# Side-chain changes in a minibinder against a Psychrobacter protein

The target is an immunity protein 30 domain-containing protein from Psychrobacter, possibly a single domain of it. The site is a mostly helical surface with both hydrophobic and acidic residues.

Target sequence: MTHIADKLDKASSLIEISEFSSAFNLLNEIIIDAEANKEEVADAINLKGLIVAMYCPNITEYDEDETGLKYFIKAFDYNPYELGVLFNILSSFDDLDMRQAYTRNNKHMFIRAYEILKNELFDSLDDEMKEQLVNQTNQYHEFKKQLSAKPS

Starting binder, 64 residues: RKRIFFFWTWLKFKLKGKFTEEVEEEFEKFKEESEDLDDEEFFELMREFMEKVREILEEEERRR

A model of the two together, with the target as the first chain:
């Protein structure tokens, strides 16, 4: 087990016990570590997004304009086939999220995450994950319609 | 709050095949109990739930 894998395990343990500021700082160390590969960096960024998305109050480096979605999109850039990241993107577009301009400007990321899960990764999903994806079908079609009708 | 969906996603992939029926039962109790909690109350209950999960997994490991 590498020191990056050890740090990822430790960050997860800190999340379990609600030590979010410590977890956030440890994840930052992973992201800048020269030995971290793209998958490990994506995992670290995704966990930062998880902490932000749950509105954790103990993070000293939390920007008031940052959203979980920003982190999930960054994680996607490093590893677009990480199931947790893809589902976190899908979960970032409820009615309250859509009040934010950043979220409304990134509907294409919802579409991309849905299509990867449906068209490329569907056979790797268990029944519960498939149900979660199917529940997003109406929103997927609505976003596709909206972006197709939008004058550029 | 949608916090529960982000937590479920993380837990599902953290536990992988260890997300058993017994863990799922405890998660459904947590989900129901956490529905109207503020942030502090939610995270306190989350810690209690994770402790229960740890106990379940330790007991299953002893059975192996």
């Amino acid at each position: 087990m590498t020191h990056i894998a050890d740090k990822l395990d430790k960050a997860s343990s800190l999340i379990e016990i609600s030590e979010f500021s410590s977890a956030f700082n440890l994840l930052n160390e992973i992201i800048i570590d020269a030995e971290a590969n793209k998958e490990e960096v994506a995992d670290a960024i995704n966990l930062k997004g998880l902490i932000v998305a749950m509105y954790c109050p103990n993070i000293t480096e939390y920007d008031e304009d940052e959203t979980g979605l920003k982190y999930f999109i960054k994680a996607f850039d490093y590893n677009p086939y990480e199931l947790g990241v893809l589902f976190n993107i899908l979960s970032s577009f409820d009615d309250l999220d859509m009040r934010q301009a950043y979220t409304r400007n990134n509907k294409h990321m919802f579409i991309r995450a849905y299509e990867i899960l449906k068209n490329e990764l569907f056979d790797s999903l268990d029944d519960e994950m498939k149900e979660q994806l199917v529940n997003q079908t109406n929103q997927y079609h609505e976003f596709k319609k909206q972006l197709s009708a939008k004058p550029s | 709050r949608k916090r529960i969906f982000f937590f479920w996603t993380w837990l599902k992939f953290k536990l992988k095949g260890k997300f058993t029926e017994e863990v799922e039962e405890e998660f459904e109790k947590f989900k129901e109990e956490s529905e109207d909690l503020d942030d502090e109350e939610f995270f306190e209950l989350m810690r209690e739930f994770m402790e229960k999960v740890r106990e379940i997994l330790e007991e299953e490991e002893r059975r192996r």

All structures and outcomes here are computed, and none is measured. Each mutant is made from the best design so far, called the current lead, and compared with it. Changes always refer to binder positions.

## Helix 1 and the hydrophobic patch

The first mutant, F to Y at position 6 (helix 1) and F to W at position 19 (a loop), is predicted to diminish binding. Y6 keeps the original ring's contacts with target A53, F72, N88 and S91 and adds hydrogen bonds to S91 and S92, while W19 only grazes target E128. Burying a hydroxyl may cost more than those bonds repay.

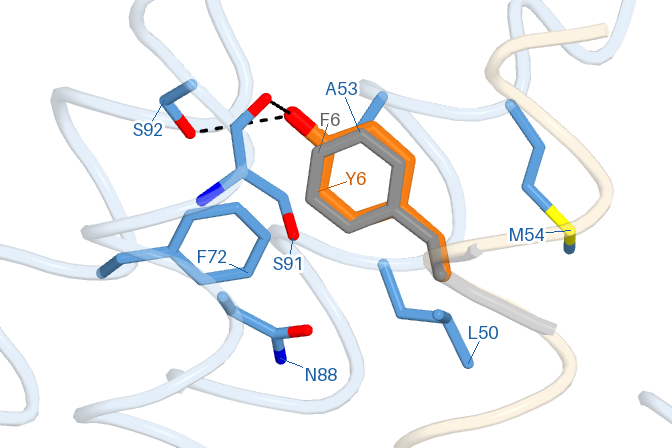
F to Y at position 6 near target A53, F72, S91 and S92, with the old side chain gray, the new one orange and target residues blue. Only one of the repeated predictions is pictured each time, with dashes for its possible hydrogen bonds; the text follows the consensus of the predictions, so the two can differ.

With F to Q at position 6 and M to Y at position 46 (helix 3), the modelled interaction gets weaker. No reliable pose emerges. Polar glutamine plausibly suits the hydrophobic patch poorly, although the binder also loses the methionine that rested on target F20.

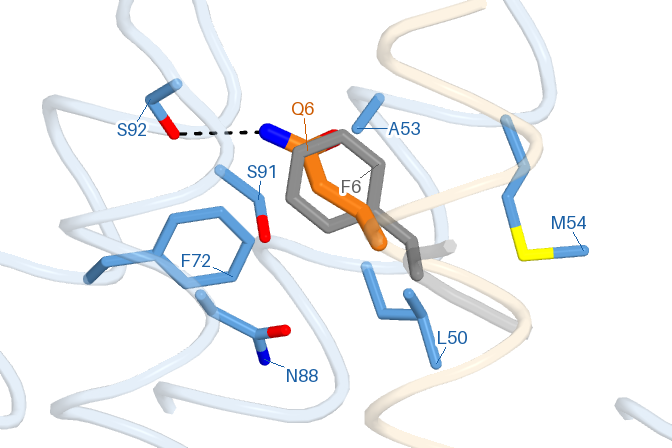
F to Q at position 6, with target L50, A53 and F72.

R to K at position 3 and F to W at position 5, both in helix 1, leave predicted binding about level, and neither is kept. Lysine preserves the charge and the contact with target M54, also reaching P57. Either ring at position 5 only skims the target.

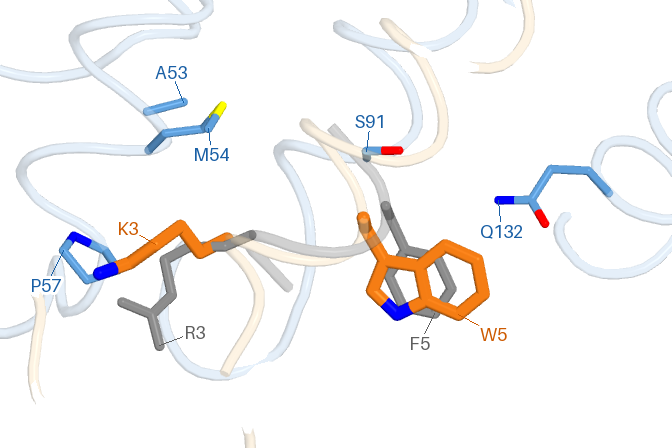
R to K at position 3 and F to W at position 5, with target M54, P57 and Q132.

Combining W to F at position 10 and K to R at position 14, both in helix 1, with F to W at position 19 is predicted to boost binding. The smaller ring keeps target S12, I15, E16 and L50 and adds L47. R14 retains lysine's salt bridge to target E16, adds one to D9 and hydrogen-bonds to S13, as its broad charged group allows. W19 remains marginal. Credit cannot be divided, and all three changes enter the current lead.

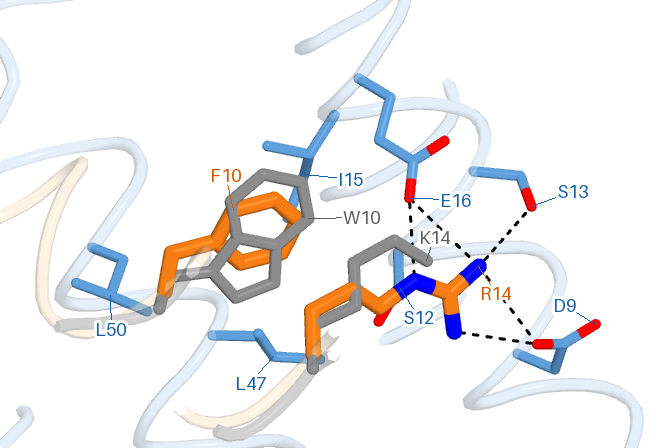
W to F at position 10 and K to R at position 14, with target D9, E16, L47 and L50.

## The contact faces of helices 1 and 3

The modelled interaction gets much weaker with F to T at position 6, T to Y at position 9 (helix 1) and F to M at position 43 (helix 3). The pose is uncertain. These changes remove the ring on target A53 and F72, the threonine hydrogen-bonded to N88 and the ring on F20 and M54, and any of them could be responsible.

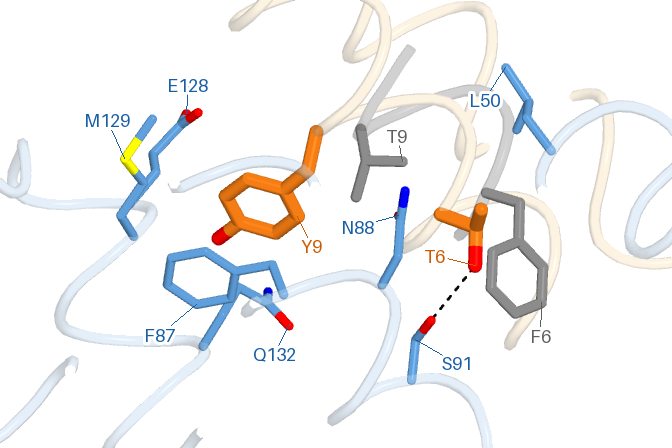
F to T at position 6 and T to Y at position 9, with target L50, F87 and N88.

R to P at position 1 (the terminal loop) and D to K at position 39 (helix 3) are predicted to boost binding, and both join the current lead. Neither residue at position 1 holds a steady contact. Where the short aspartate only brushed target Y55, the longer lysine lies against it and hydrogen-bonds to its backbone. Binder R3 also gains a bond to the backbone of target M54.

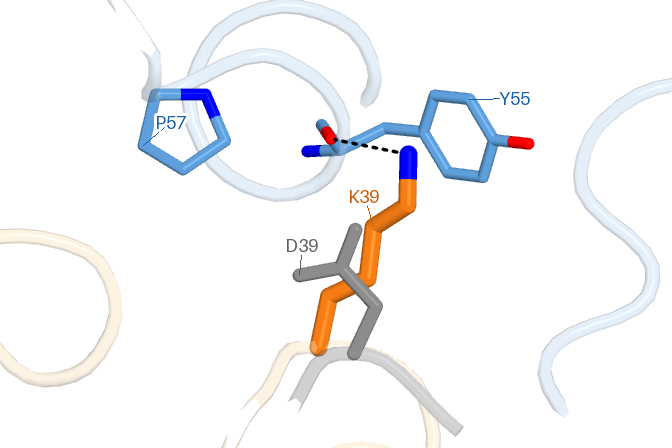
D to K at position 39, with target Y55 and P57.

Changing F to Y at both positions 6 and 7 of helix 1 is predicted to diminish binding sharply. Y6 again hydrogen-bonds to target S91 and S92, while Y7 largely loses phenylalanine's contact with M54. Hydroxyls may be unwelcome on this nonpolar surface even when they find partners.

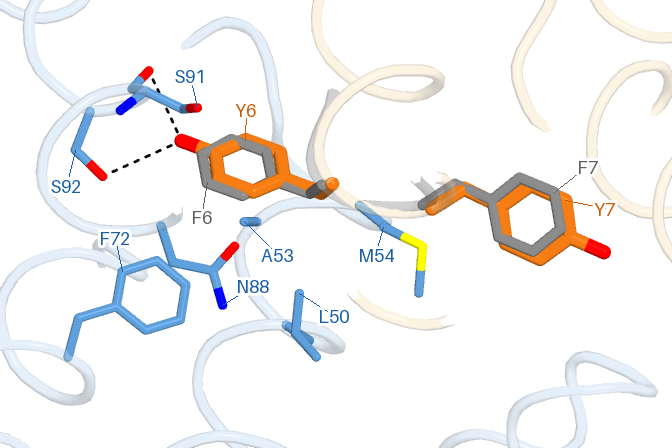
F to Y at positions 6 and 7, with target L50, M54, S91 and S92.

A mutant with F to V at position 6, F to Y at position 7 and F to A at position 13 (helix 1) has a far weaker modelled interaction. It cannot be placed with confidence. Valine and alanine probably leave gaps where rings covered target L50 and F72, and L83 and M129, respectively.

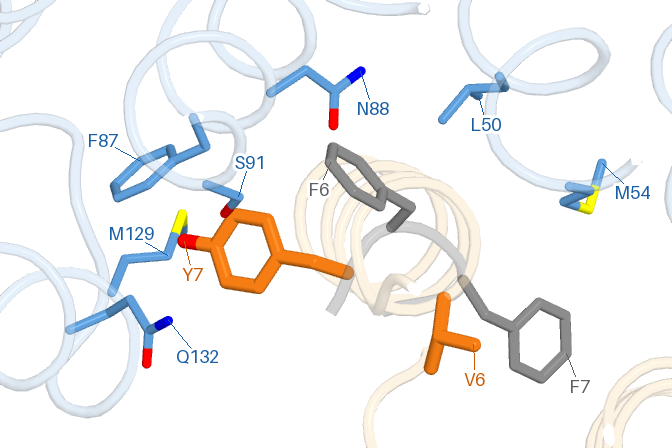
F to V at position 6 and F to Y at position 7, with target L50, M54 and N88.

Predicted binding is essentially unchanged by F to H at position 5 and R to K at position 47 (helix 3), so the current lead stands. Position 5 stays peripheral. Lysine still lies against target I17 and S18 without arginine's hydrogen bond to S18, suggesting that this bond is dispensable.

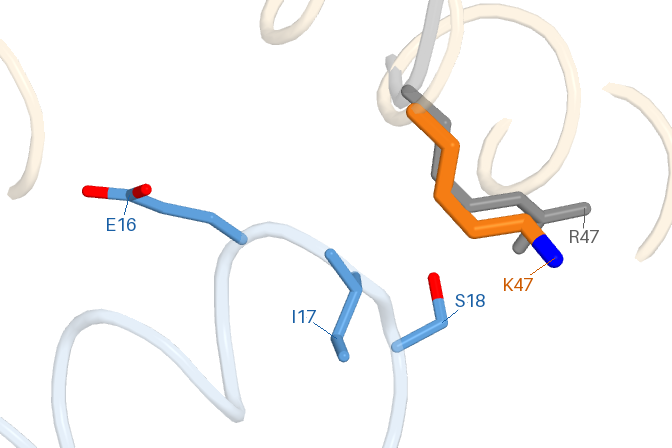
R to K at position 47, with target E16, I17 and S18.

W to F at position 19, K to D at position 39 and M to F at position 46 together are predicted to diminish binding. Position 19 stays marginal, and F46 settles on target E16, which methionine only grazed. D39 gives up the contacts with target Y55, and binder R47 loses its bond to S18. The cause is not isolated.

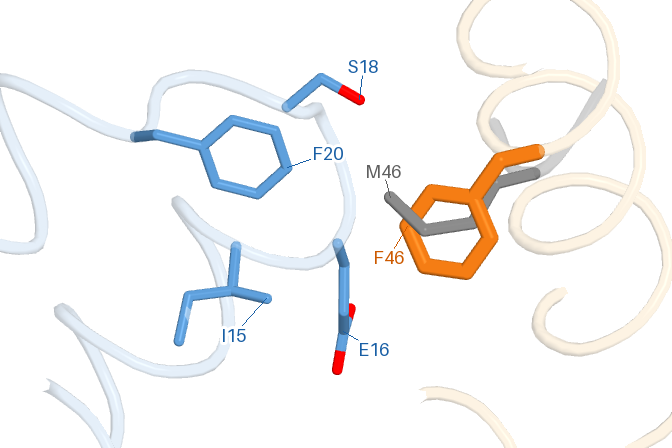
M to F at position 46, with target I15, E16, S18 and F20.

## Helix 1 and the acidic edges

With F to Y at position 6 and F to V at position 10, the modelled interaction gets much weaker. Y6 bonds to target S92. V10 keeps only target L50, losing S12, I15, E16 and L47, and appears too short to span this surface.

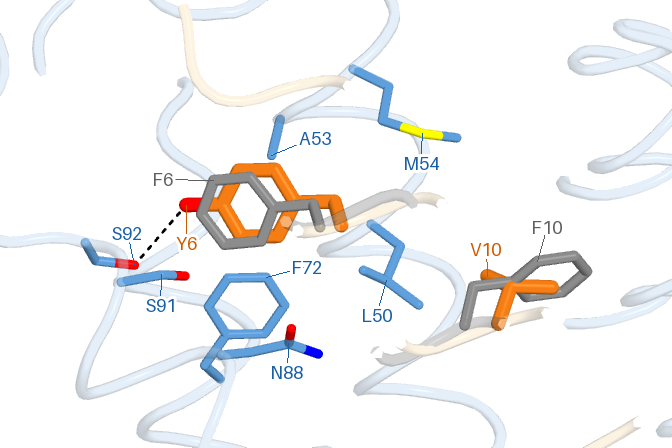
F to Y at position 6 and F to V at position 10, with target L50, F72 and S92.

W to K at position 8 (helix 1) and K to D at position 39 make no appreciable difference to predicted binding and are not retained. K8 trades tryptophan's hydrogen bond to target E128 and contacts with M129 and Q132 for a salt bridge to E128. D39 again lets go of target Y55. Either the salt bridge compensates, or the lost contacts matter little.

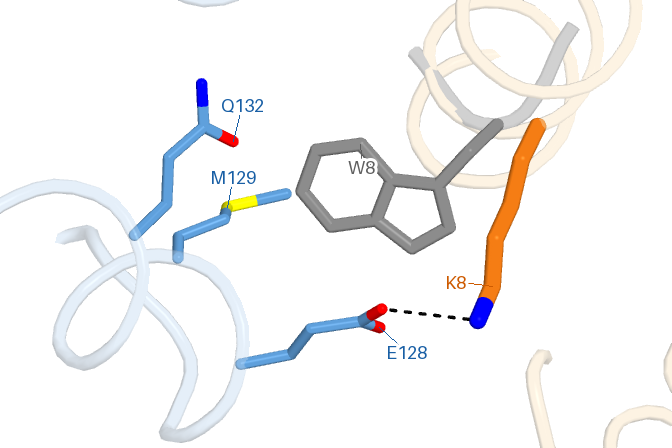
W to K at position 8, with target E128, M129 and Q132.

F to V at position 6 with W to T at position 8 is predicted to diminish binding. V6 keeps target L50, A53 and F72 but falls short of N88 and S91. T8 makes no lasting contact, offering neither tryptophan's broad surface nor lysine's charge.

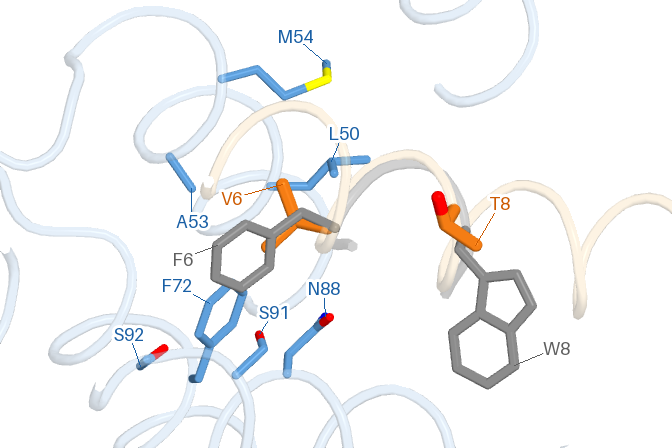
F to V at position 6 and W to T at position 8, with target L50, A53, F72 and N88.

The modelled interaction weakens greatly with K to V at position 2 (helix 1) and F to M at position 10. Uncharged V2 touches target D94 but forfeits the salt bridge to D97. M10 retains target I15, L47 and L50 while losing S12 and E16, suggesting that a flat ring covers the area better.

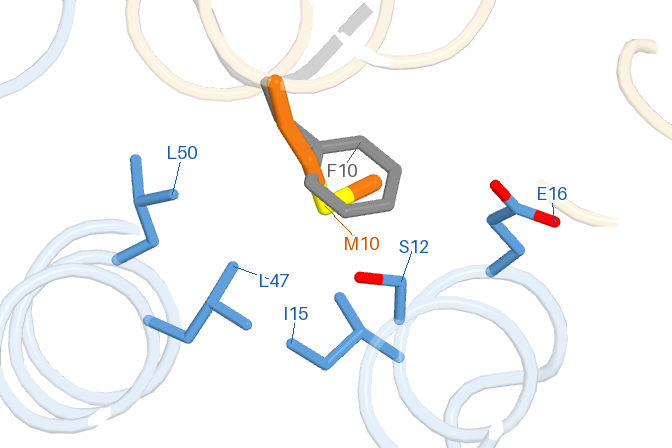
F to M at position 10, with target S12, I15, E16, L47 and L50.

R to L at position 3 and R to F at position 14 are predicted to diminish binding markedly. L3 still touches target M54 but cannot bond to its backbone through the side chain. F14 lies on target D43, N46, L47 and L50, and the salt bridges to D9 and E16 are gone. The new packing seems a poor substitute for the polar contacts.

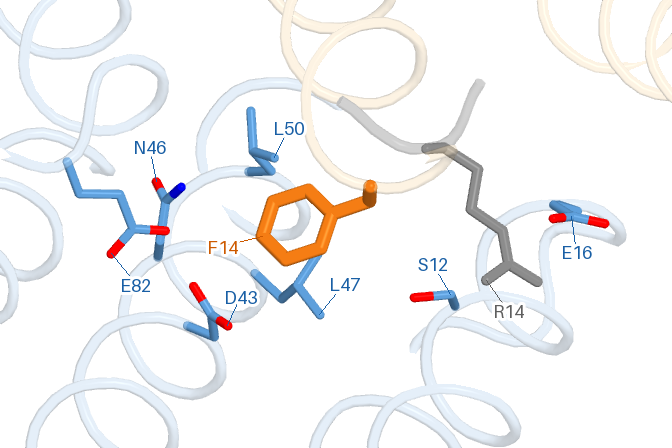
R to F at position 14, with target E16, D43, L47 and L50.

K to R at position 2, W to R at position 8 and M to D at position 46 give a much weaker modelled interaction. With no dependable pose, contacts cannot explain this. Both arginines could in principle pair with target acids, whereas D46 might be repelled by target E16.

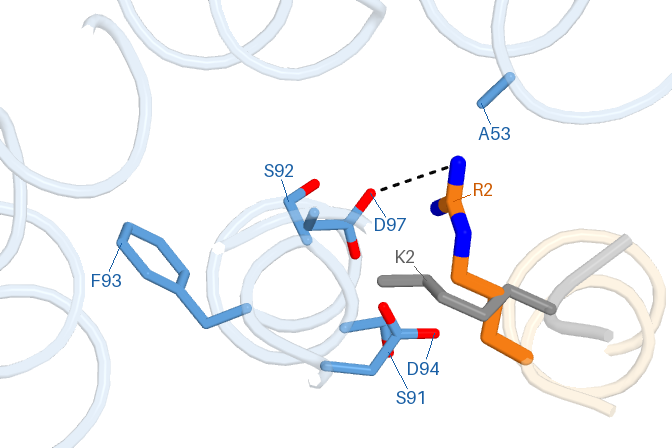
K to R at position 2, with target S92, D94 and D97.

With F to Y at position 10 and K to M at position 12 (helix 1), the modelled interaction gets stronger. Y10 keeps the ring against target I15, L47 and L50 and hydrogen-bonds to E16 and the S12 backbone. M12 gives up salt bridges to target D126 and E128 but adds L83 and F87 to its M129 contact, a good match for a nonpolar chain. Binder F13 shifts from target L83 and G84 to D43 and L47. Both changes enter the current lead, their separate effects unknown.

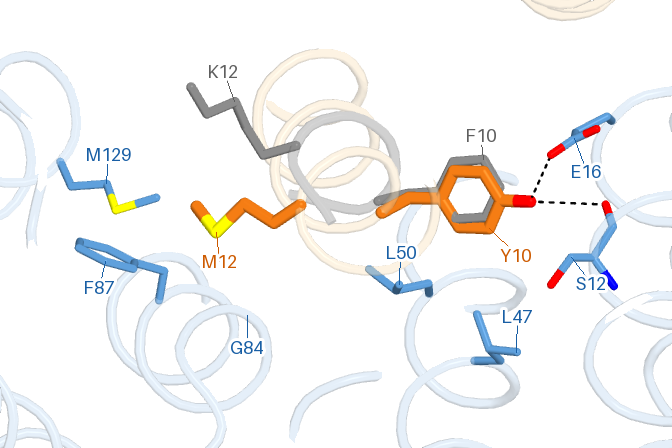
F to Y at position 10 and K to M at position 12, with target S12, E16, F87 and M129.

F to L at position 7 and R to L at position 47 are predicted to diminish binding substantially. Binder L7 largely loses target M54, and binder L47 leaves target I17 and only brushes S18. Binder F43 and M46 also lose contact with target M54 and E16, respectively. Leucine may lack the reach needed at either position.

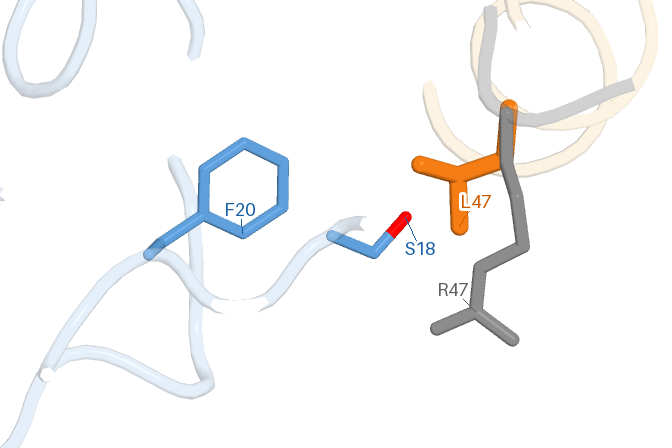
R to L at position 47, with target S18 and F20 and the old binder overlaid on the new pose.

## What the target wants from a binder

The best design overall differs from the start by P1, Y10, M12, R14, W19 and K39. Its predicted binding is far stronger, and its interface is modelled with confidence.

Final binder: PKRIFFFWTYLMFRLKGKWTEEVEEEFEKFKEESEDLDKEEFFELMREFMEKVREILEEEERRR

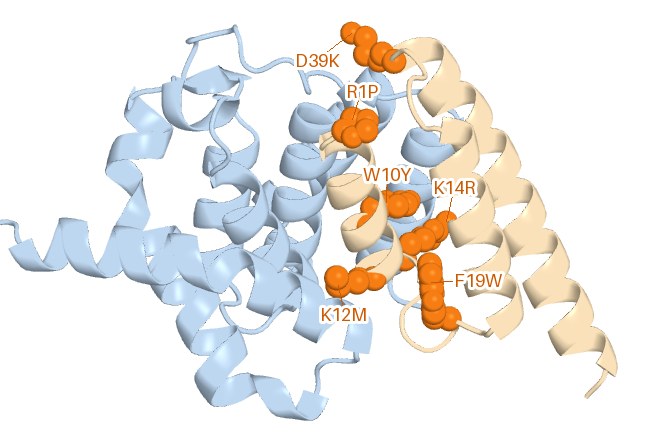
The final complex, with the target pale blue, the binder pale orange and side chains that differ from the start as orange spheres.

Because changes came in groups, single-position preferences are inferences. The predictions favor a hydrophobic face on helix 1: F6 on target L50, A53 and F72, F7 on target M54, and M12 on target L83, F87 and M129. Position 10 suits a six-membered ring, with tyrosine also engaging target S12 and E16.

Around this face, they favor positive side chains: K2 for target D94 and D97, R14 for target D9 and E16, and arginine or lysine at position 3 beside target M54. Position 8 accepts tryptophan or lysine near target E128. On helix 3, F43 covers target F20 and M54, and position 47 suits a long basic residue against target I17. The benefit of K39 is less certain, and positions 1, 5 and 19 make little direct contact.

The predictions argue against smaller or more polar residues at positions 6 and 7, valine or methionine at position 10, and nonpolar replacements for the basic residues at positions 2, 3, 14 and 47. Extra hydrogen bonds are no guarantee: every mutant with Y6 gains at least one, yet each is predicted to bind more weakly.